Biochemist: What is the target, and where is the site?

Structural biologist: It is alanine–tRNA ligase from a Nitrososphaerota archaeon, possibly just one domain. The site runs along its first helix and onto a neighbouring strand, loop and helix. All structures and outcomes here are computed, not measured.

Biochemist: The target sequence is: MLSKTGEDAKKKVKQIVKRTAESSAKSAIAQAKILGRVKLFITVEEELDDEYHIAVGEQAVNLDKSLIYCALIIKNGSIRIVAFSGIDAVNTKKAGDLVKDVAKILGGSGGGKDTFGQGGGKDMLKIKDALLAAEQFILGK

The starting minibinder, 81 residues long, is: MERILEFLDEEDLEDLVEFVLENADDDNGDDEIEKRLEKIIRRLREKLGKKFFSPREWEKIKVIILNIILKILEKFEEEEQ

Backbone model:
């Protein structure tokens, strides 16, 4: 009985987090830059972990199939990279390929599937370069 | 954003945890919890000397506070064992 109340409370809080991730996903779509037939949202994050940004990115590309979502997550002097490509964006740029390309600029490595990729790097000085290059990687230039 | 943790009032967090526990079964509980959370965030904004937070800042602060609440709730479960 008492453990049920604690479980209900945690479930309620997790529901609010999920709803916030949905709101973040809609915001990402609204801020995304149009690159021909696809959109790109790329961001640098520090306060929240990769699990939250994976939830946001997954929801965002499910809501907008033309979106490419990429987060550079700074923790403990290193950079984690997560990316999603919506099903209508995969033919333009696979998420695993984007992560591999971005990670190389950041002095690291990465990869993944057509729709989801992960990676990392440690070159904090190259973050702005990686942000700029992501657009070129998607445009094929 | 690292300074946000410095300005979180422990009493506000304890009150929110208690409110969540009391309203876990309520169908409208999500909305009421979020209203309480908005009050905490408004106090943070005042302590930081800002007129407003951007939508992304609001969302990040909300998740930070909710993750703290989850850790507190996990401790309640451990103490009940």
């Amino acid at each position: 009985m008492l453990s049920k109340t604690g479980e209900d409370a945690k479930k309620k809080v997790k529901q609010i987090v999920k709803r916030t991730a949905e709101s973040s996903a809609k915001s990402a779509i609204a801020q995304a830059k149009i690159l021909g037939r696809v959109k790109l949202f790329i961001t640098v994050e520090e306060e929240l972990d990769d699990e939250y940004h994976i939830a946001v990115g997954e929801q965002a590309v499910n809501l907008d199939k033309s979106l490419i979502y990429c987060a550079l997550i700074i923790k403990n002097g290193s950079i984690r990279i997560v990316a999603f490509s919506g099903i209508d964006a995969v033919n333009t740029k696979k998420a695993g390929d984007l992560v591999k390309d971005v990670a190389k600029i950041l002095g690291g490595s990465g990869g993944g599937k057509d729709t989801f990729g992960q990676g990392g790097g440690k070159d904090m000085l190259k973050i702005k370069d990686a942000l700029l290059a992501a657009e070129q990687f998607i445009l094929g230039k | 954003m690292e300074r946000i943790l410095e300005f979180l009032d422990e009493e506000d967090l304890e009150d929110l945890v208690e409110f969540v526990l009391e309203n876990a079964d309520d169908d409208n509980g999500d909305d009421e919890i979020e209203k309480r959370l908005e009050k905490i965030i408004r106090r943070l904004r005042e302590k930081l000397g800002k007129k407003f937070f951007s939508p992304r800042e609001w969302e990040k602060i909300k998740v930070i506070i909710l993750n703290i609440i989850l850790k507190i709730l996990e401790k309640f479960e451990e103490e009940e064992q």

The first trial changes binder Gly29 to Ser and Glu59 to Tyr. Gly29 has no steady contact, while Glu59 packs against target Thr20 and hydrogen-bonds to Ser23 and Ser24. Would this hurt binding?

Structural biologist: No, likely no real effect, so the start remains the incumbent, our best so far. Ser29 grazes target Lys12, and Tyr59 lies across Thr20, Ser23, Ser24 and Ser27. Packing may compensate for the lost hydrogen bonds.

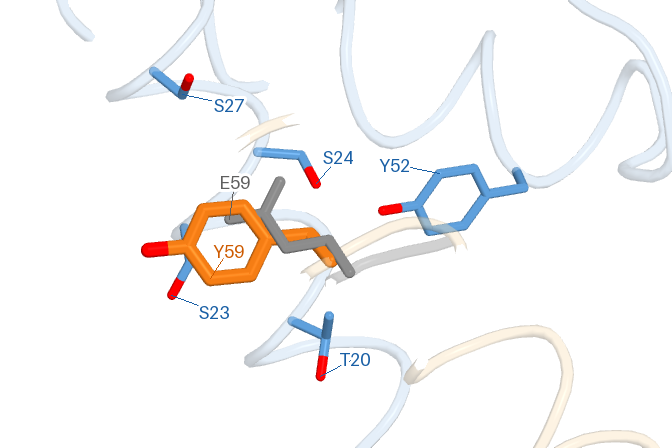
Binder Glu59 to Tyr near target Thr20, Ser23, Ser24 and Ser27, with the old side chain gray, the new one orange and target residues blue. Each close-up shows one of several predicted models, with close polar atoms joined by dashes; a bond that most other predictions lack is treated as absent in the text.

Biochemist: Is binding lower or higher after binder Ile4 to Phe and Val20 to Thr? Only Val20 has a steady contact, with target Ala9.

Structural biologist: Higher, by prediction, and this becomes the incumbent. Thr20 still meets Ala9, and Phe4 makes no steady contact. Binder Glu80 gains a hydrogen bond to the backbone of target Ser3, while binder Asp30 loses its salt bridge to Lys12. These contacts don't clearly explain the gain.

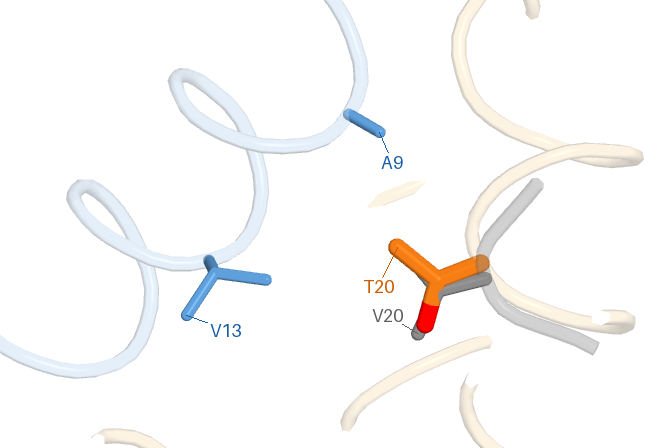
Binder Val20 to Thr beside target Ala9 and Val13.

Biochemist: Now binder Leu21 to Tyr, Leu73 to Asn, Glu77 to Arg and Glu80 to Leu. Leu21 brushes target Thr5, Gly6 and Ala9, and Leu73 packs against Ala9 and Lys10. Glu77 pairs with Lys10 and hydrogen-bonds to Glu7's backbone; Glu80 meets Leu2 and Ser3. How well does this bind?

Structural biologist: Probably far less well, so the incumbent stays. No reliable binding arrangement emerges. Asn73 sacrifices hydrophobic surface and Arg77 might repel target Lys10, but no single replacement can be blamed.

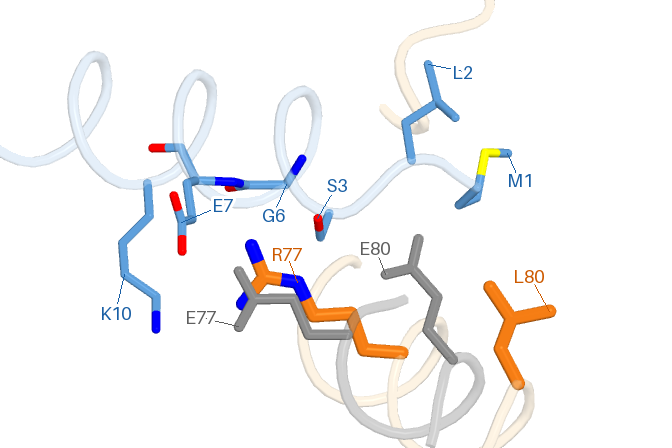
Binder Glu77 to Arg and Glu80 to Leu near target Leu2, Ser3, Glu7 and Lys10.

Biochemist: Binder Glu59 hydrogen-bonds to target Ser23 and Ser24, and binder Asn67 grazes target Leu48. Would Glu59 to Thr with Asn67 to Gln hurt?

Structural biologist: No, little change is predicted, and we keep the incumbent. Thr59 only skims target Thr20, Ser24 and Tyr52, and Gln67 skims Leu48 and Asp49. Again, the hydrogen bonds from position 59 look dispensable.

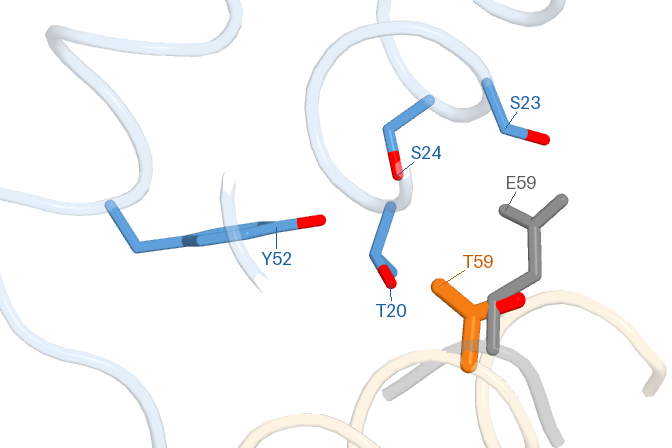
Binder Glu59 to Thr near target Thr20, Ser23, Ser24 and Tyr52.

Biochemist: Take binder Glu34 to Lys and Leu73 to Phe. Glu34 touches target Ile16 and forms a salt bridge with Arg19; Leu73 rests on Ala9 and Lys10. Lower or higher?

Structural biologist: Much lower, in the prediction, so neither is kept. The binder has no dependable placement. Lys34 would bring positive charge toward target Arg19, and Phe73 may be too bulky; either could be responsible.

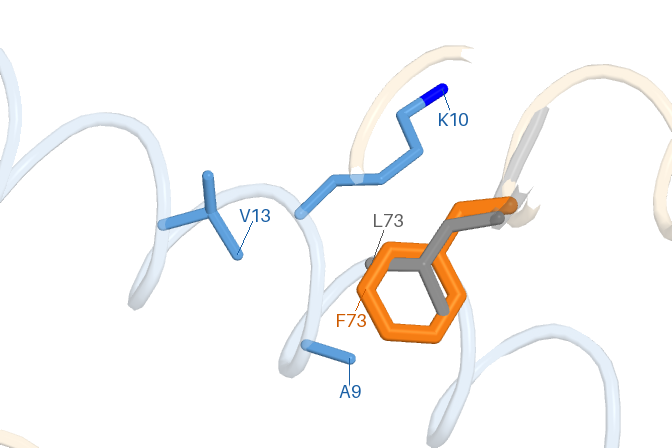
Binder Leu73 to Phe, laid onto the earlier design's pose, with target Ala9, Lys10 and Val13.

Biochemist: In the binder's loop, Ala24 sits against target Asp8 and Ala9, and Asp26 has a backbone hydrogen bond with Lys12. After Ala24 to Asp and Asp26 to Gln, how well does it bind?

Structural biologist: Probably less well, and the incumbent stands. Neither new residue holds a steady contact, and binder Asn23 takes over the bond to Lys12. Repulsion between Asp24 and target Asp8 may displace the loop.

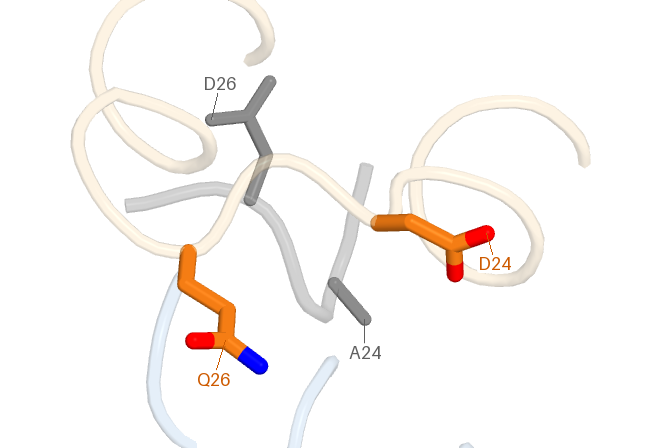
Binder Ala24 to Asp and Asp26 to Gln, with the old binder laid onto the new pose and no target residue close enough to draw.

Biochemist: Would binder Asp25 to His and Asp30 to Leu hurt? Asp25 lies near target Asp8, while Asp30 packs against Lys12 and Arg19 and has a salt bridge with Arg19.

Structural biologist: No, it should actually help, and this is the new incumbent. His25 packs against target Lys4, Thr5 and Asp8, hydrogen-bonding to the latter two. Leu30 nestles among Lys12, Gln15, Ile16 and Arg19, and binder Ala24 now makes the backbone bond to Lys12. Plausibly, histidine relieves a repulsion while leucine covers Ile16 and the hydrocarbon stems of the polar residues, though their shares can't be separated.

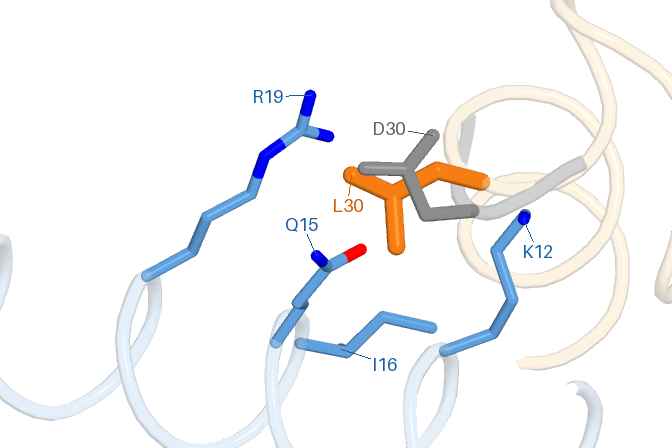
Binder Asp30 to Leu among target Lys12, Gln15, Ile16 and Arg19.

Biochemist: Binder Ile33 contacts target Lys12 and Ile16, and binder Leu66 covers Val13, Ile16 and Val17. Is binding lower or higher with Ile33 to Ala and Leu66 to Asn?

Structural biologist: It's predicted to be far lower, so both are dropped. Ala33 hardly reaches its partners, and Asn66 keeps Val13 and Val17 but loses Ile16, as does binder Glu34. A shorter side chain and a polar one probably cover this hydrophobic patch poorly.

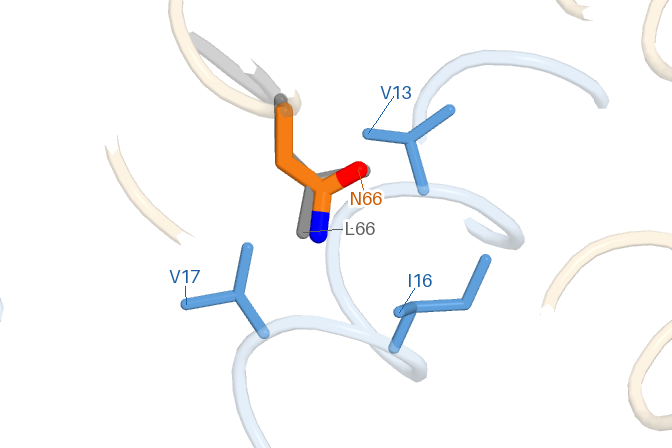
Binder Leu66 to Asn against target Val13, Ile16 and Val17.

Biochemist: What about binder Asp26 to Arg and Arg56 to Leu? Asp26 now grazes target Lys12, and Arg56 touches Phe41 and pairs with Glu45. How well does that bind?

Structural biologist: Probably less well; the incumbent is unchanged. Arg26 finds no steady partner, and Leu56 packs against target Ser24, Ser27 and Phe41. Losing the Glu45 salt bridge may matter, but binder His25 also lets go of target Thr5, and binder Lys60 loses its bridge to Glu47.

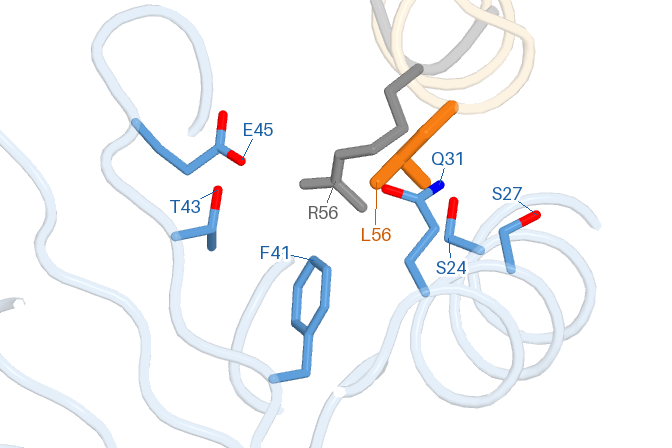
Binder Arg56 to Leu near target Ser24, Ser27, Phe41 and Glu45.

Biochemist: Would binder Ala24 to Phe and Glu34 to Asp hurt? Ala24 meets target Asp8, Ala9 and Lys12; Glu34 meets Ile16 and Arg19.

Structural biologist: Yes, it's predicted to hurt badly, and neither is retained. Phe24 touches target Thr5 and Asp8 but loses Ala9 and the Lys12 bond, while binder His25 loses Lys4 and Thr5. The shorter Asp34 keeps the Arg19 bridge but misses Ile16. The ring may crowd the loop, and charge alone may not suffice at 34.

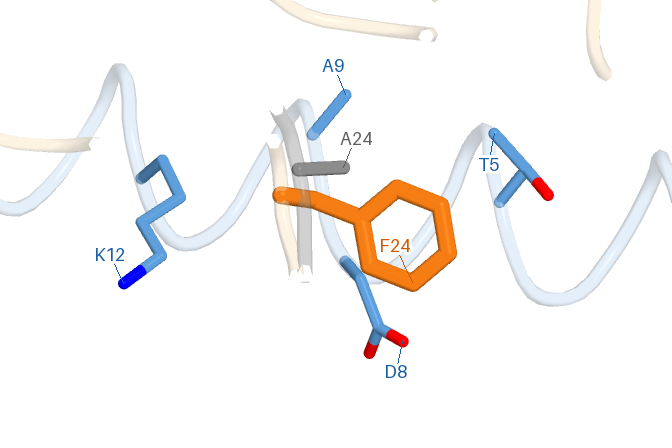
Binder Ala24 to Phe near target Thr5, Asp8, Ala9 and Lys12.

Biochemist: Next come binder Arg3 to Lys, Glu59 to Thr, Lys60 to Tyr and Lys75 to Glu. Positions 3 and 75 lack steady contacts, and Glu59 skims target Thr20, Ser23 and Ser24. Lys60 bridges to Glu45 and Glu47 and touches Leu48. Lower or higher?

Structural biologist: Higher, as modelled, and all four enter the incumbent. Tyr60 packs against target Glu45, Glu47 and Leu48 and hydrogen-bonds to Glu45, while binder Ile64 gains contact with Leu48. Thr59 touches only lightly, and Lys3 and Glu75 have no steady partner. Tyrosine, offering both a broad ring and a hydroxyl, is the likeliest contributor, though it isn't tested alone.

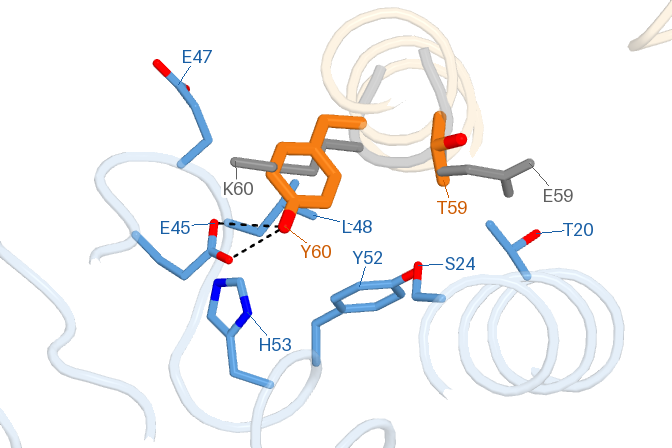
Binder Lys60 to Tyr and Glu59 to Thr near target Thr20, Glu45, Glu47, Leu48 and Tyr52.

Biochemist: Consider binder Leu37 to Trp, Tyr60 to Phe, Lys62 to Arg and Ile64 to Leu. Leu37 has no steady contact, Lys62 grazes target Ile16 and Thr20, Tyr60 holds Glu45, Glu47 and Leu48, and Ile64 touches Leu48. How well does this bind?

Structural biologist: Probably much less well, so the incumbent holds. Trp37 reaches target Ile16, but Arg62 and Leu64 make no steady contact. Phe60 keeps Glu47 and Leu48 and loses Glu45. The missing hydroxyl may matter, although binder His25 also loses some packing.

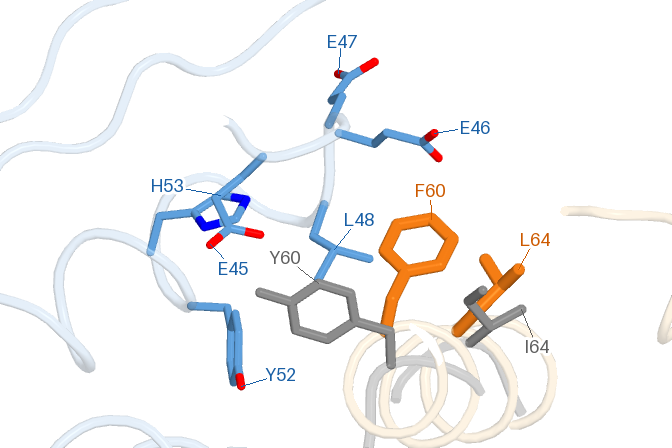
Binder Tyr60 to Phe and Ile64 to Leu near target Glu45, Glu47 and Leu48.

Biochemist: Would binder Leu73 to Ile and Glu77 to Val hurt? Leu73 rests on target Ala9 and Lys10. Glu77 touches Gly6, pairs with Lys10 and bonds to Glu7's backbone, close to its like charge.

Structural biologist: No, likely no real effect, and the incumbent stays. Ile73 keeps both partners and adds target Gly6, Val77 touches only Gly6, and binder Ile69 and Glu74 pick up Val13 and Lys10, respectively. Extra packing and less repulsion may offset the lost polar bonds.

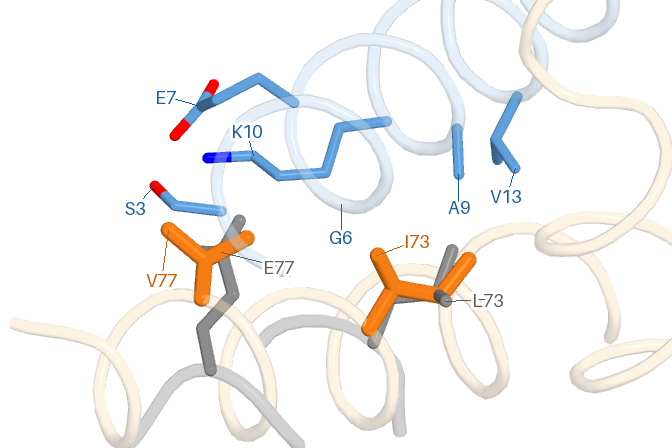
Binder Glu77 to Val and Leu73 to Ile near target Gly6, Glu7, Ala9 and Lys10.

Biochemist: Lower or higher after binder Ala24 to Pro and Trp58 to Phe? Ala24 lies against target Asp8 and Ala9 and bonds to Lys12; Trp58 has no steady contact.

Structural biologist: Lower is the prediction, so we leave both out. Pro24 just brushes target Lys12, Phe58 gains no partner, and binder His25 loses Lys4 and Thr5. Proline's restricted backbone may reshape the loop.

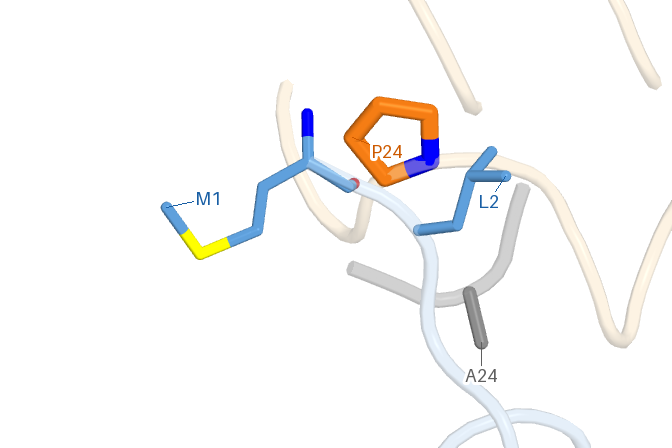
Binder Ala24 to Pro, with the old binder laid onto the new pose, near target Met1 and Leu2.

Biochemist: Now binder Thr20 to Val, Ala24 to Pro, Asp31 to Glu and Leu37 to Ala. Thr20 touches target Ala9, Ala24 meets Asp8, Ala9 and Lys12, Asp31 pairs with Arg19, and Leu37 has no steady partner. How well does it bind?

Structural biologist: Probably far less well, and none is carried forward. Val20 adds target Val13, but Glu31 loses Arg19 and Ala37 makes no steady contact. Pro24 keeps the Lys12 bond yet shifts to Thr5, and binder His25 again loses Lys4 and Thr5. A disturbed loop fits, though the other replacements may contribute.

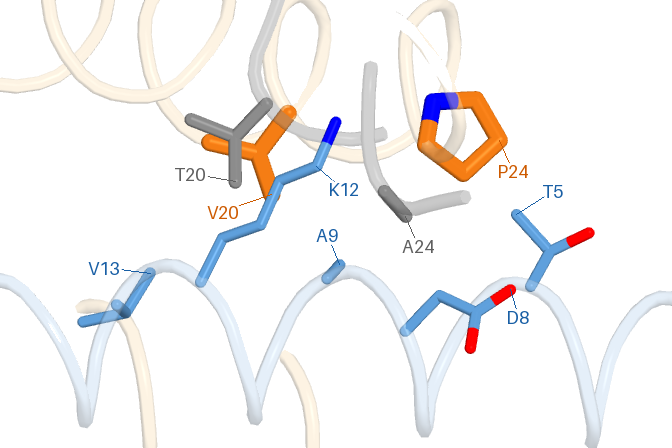
Binder Ala24 to Pro and Thr20 to Val near target Thr5, Asp8, Ala9, Lys12 and Val13.

Biochemist: Would binder Leu5 to Gly and Phe53 to Leu hurt? Neither steadily touches the target.

Structural biologist: Yes, it's predicted to hurt, so the incumbent remains. The new residues make no steady contact either, and binder Glu77 loses its bond to target Glu7. That explains little; glycine might destabilize the binder's first helix.

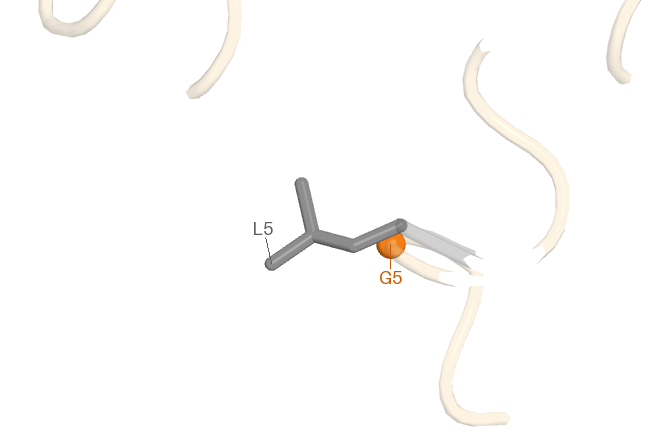
Binder Leu5 to Gly, with the old binder laid onto the new pose and no target residue close enough to draw.

Biochemist: Which design is best overall?

Structural biologist: The one from the eleventh trial: MEKFLEFLDEEDLEDLVEFTLENAHDDNGLDEIEKRLEKIIRRLREKLGKKFFSPREWTYIKVIILNIILKILEEFEEEEQ

It carries Arg3 to Lys, Ile4 to Phe, Val20 to Thr, Asp25 to His, Asp30 to Leu, Glu59 to Thr, Lys60 to Tyr and Lys75 to Glu. It is predicted to bind far better than the start, with a confidently modelled interface.

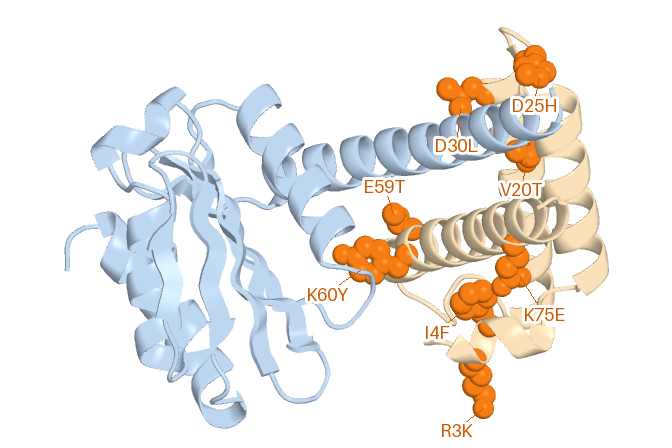
The final complex, with the target pale blue, the binder pale orange and side chains differing from the start as orange spheres.

Biochemist: So what does this target want from a binder?

Structural biologist: With the caveat that replacements always come in groups, the predictions favor aliphatic side chains along the target's first helix: binder Leu30, Ile33 and Leu66 around target Ile16, and leucine or isoleucine at 73 against Ala9 and Lys10. Binder Val63 and Leu70, never varied, extend that surface.

Around it, they favor binder Ala24 and His25 by target Asp8, binder Asp31 and Glu34 facing Arg19, and binder Arg56, Tyr60 and Ile64 against the Glu45 to Leu48 stretch. Positions 59 and 77 look more forgiving. They suggest avoiding like charges opposite target Asp8, Lys10 or Arg19, bulk or proline at binder position 24, and shrunken or polar side chains over the hydrophobic patch.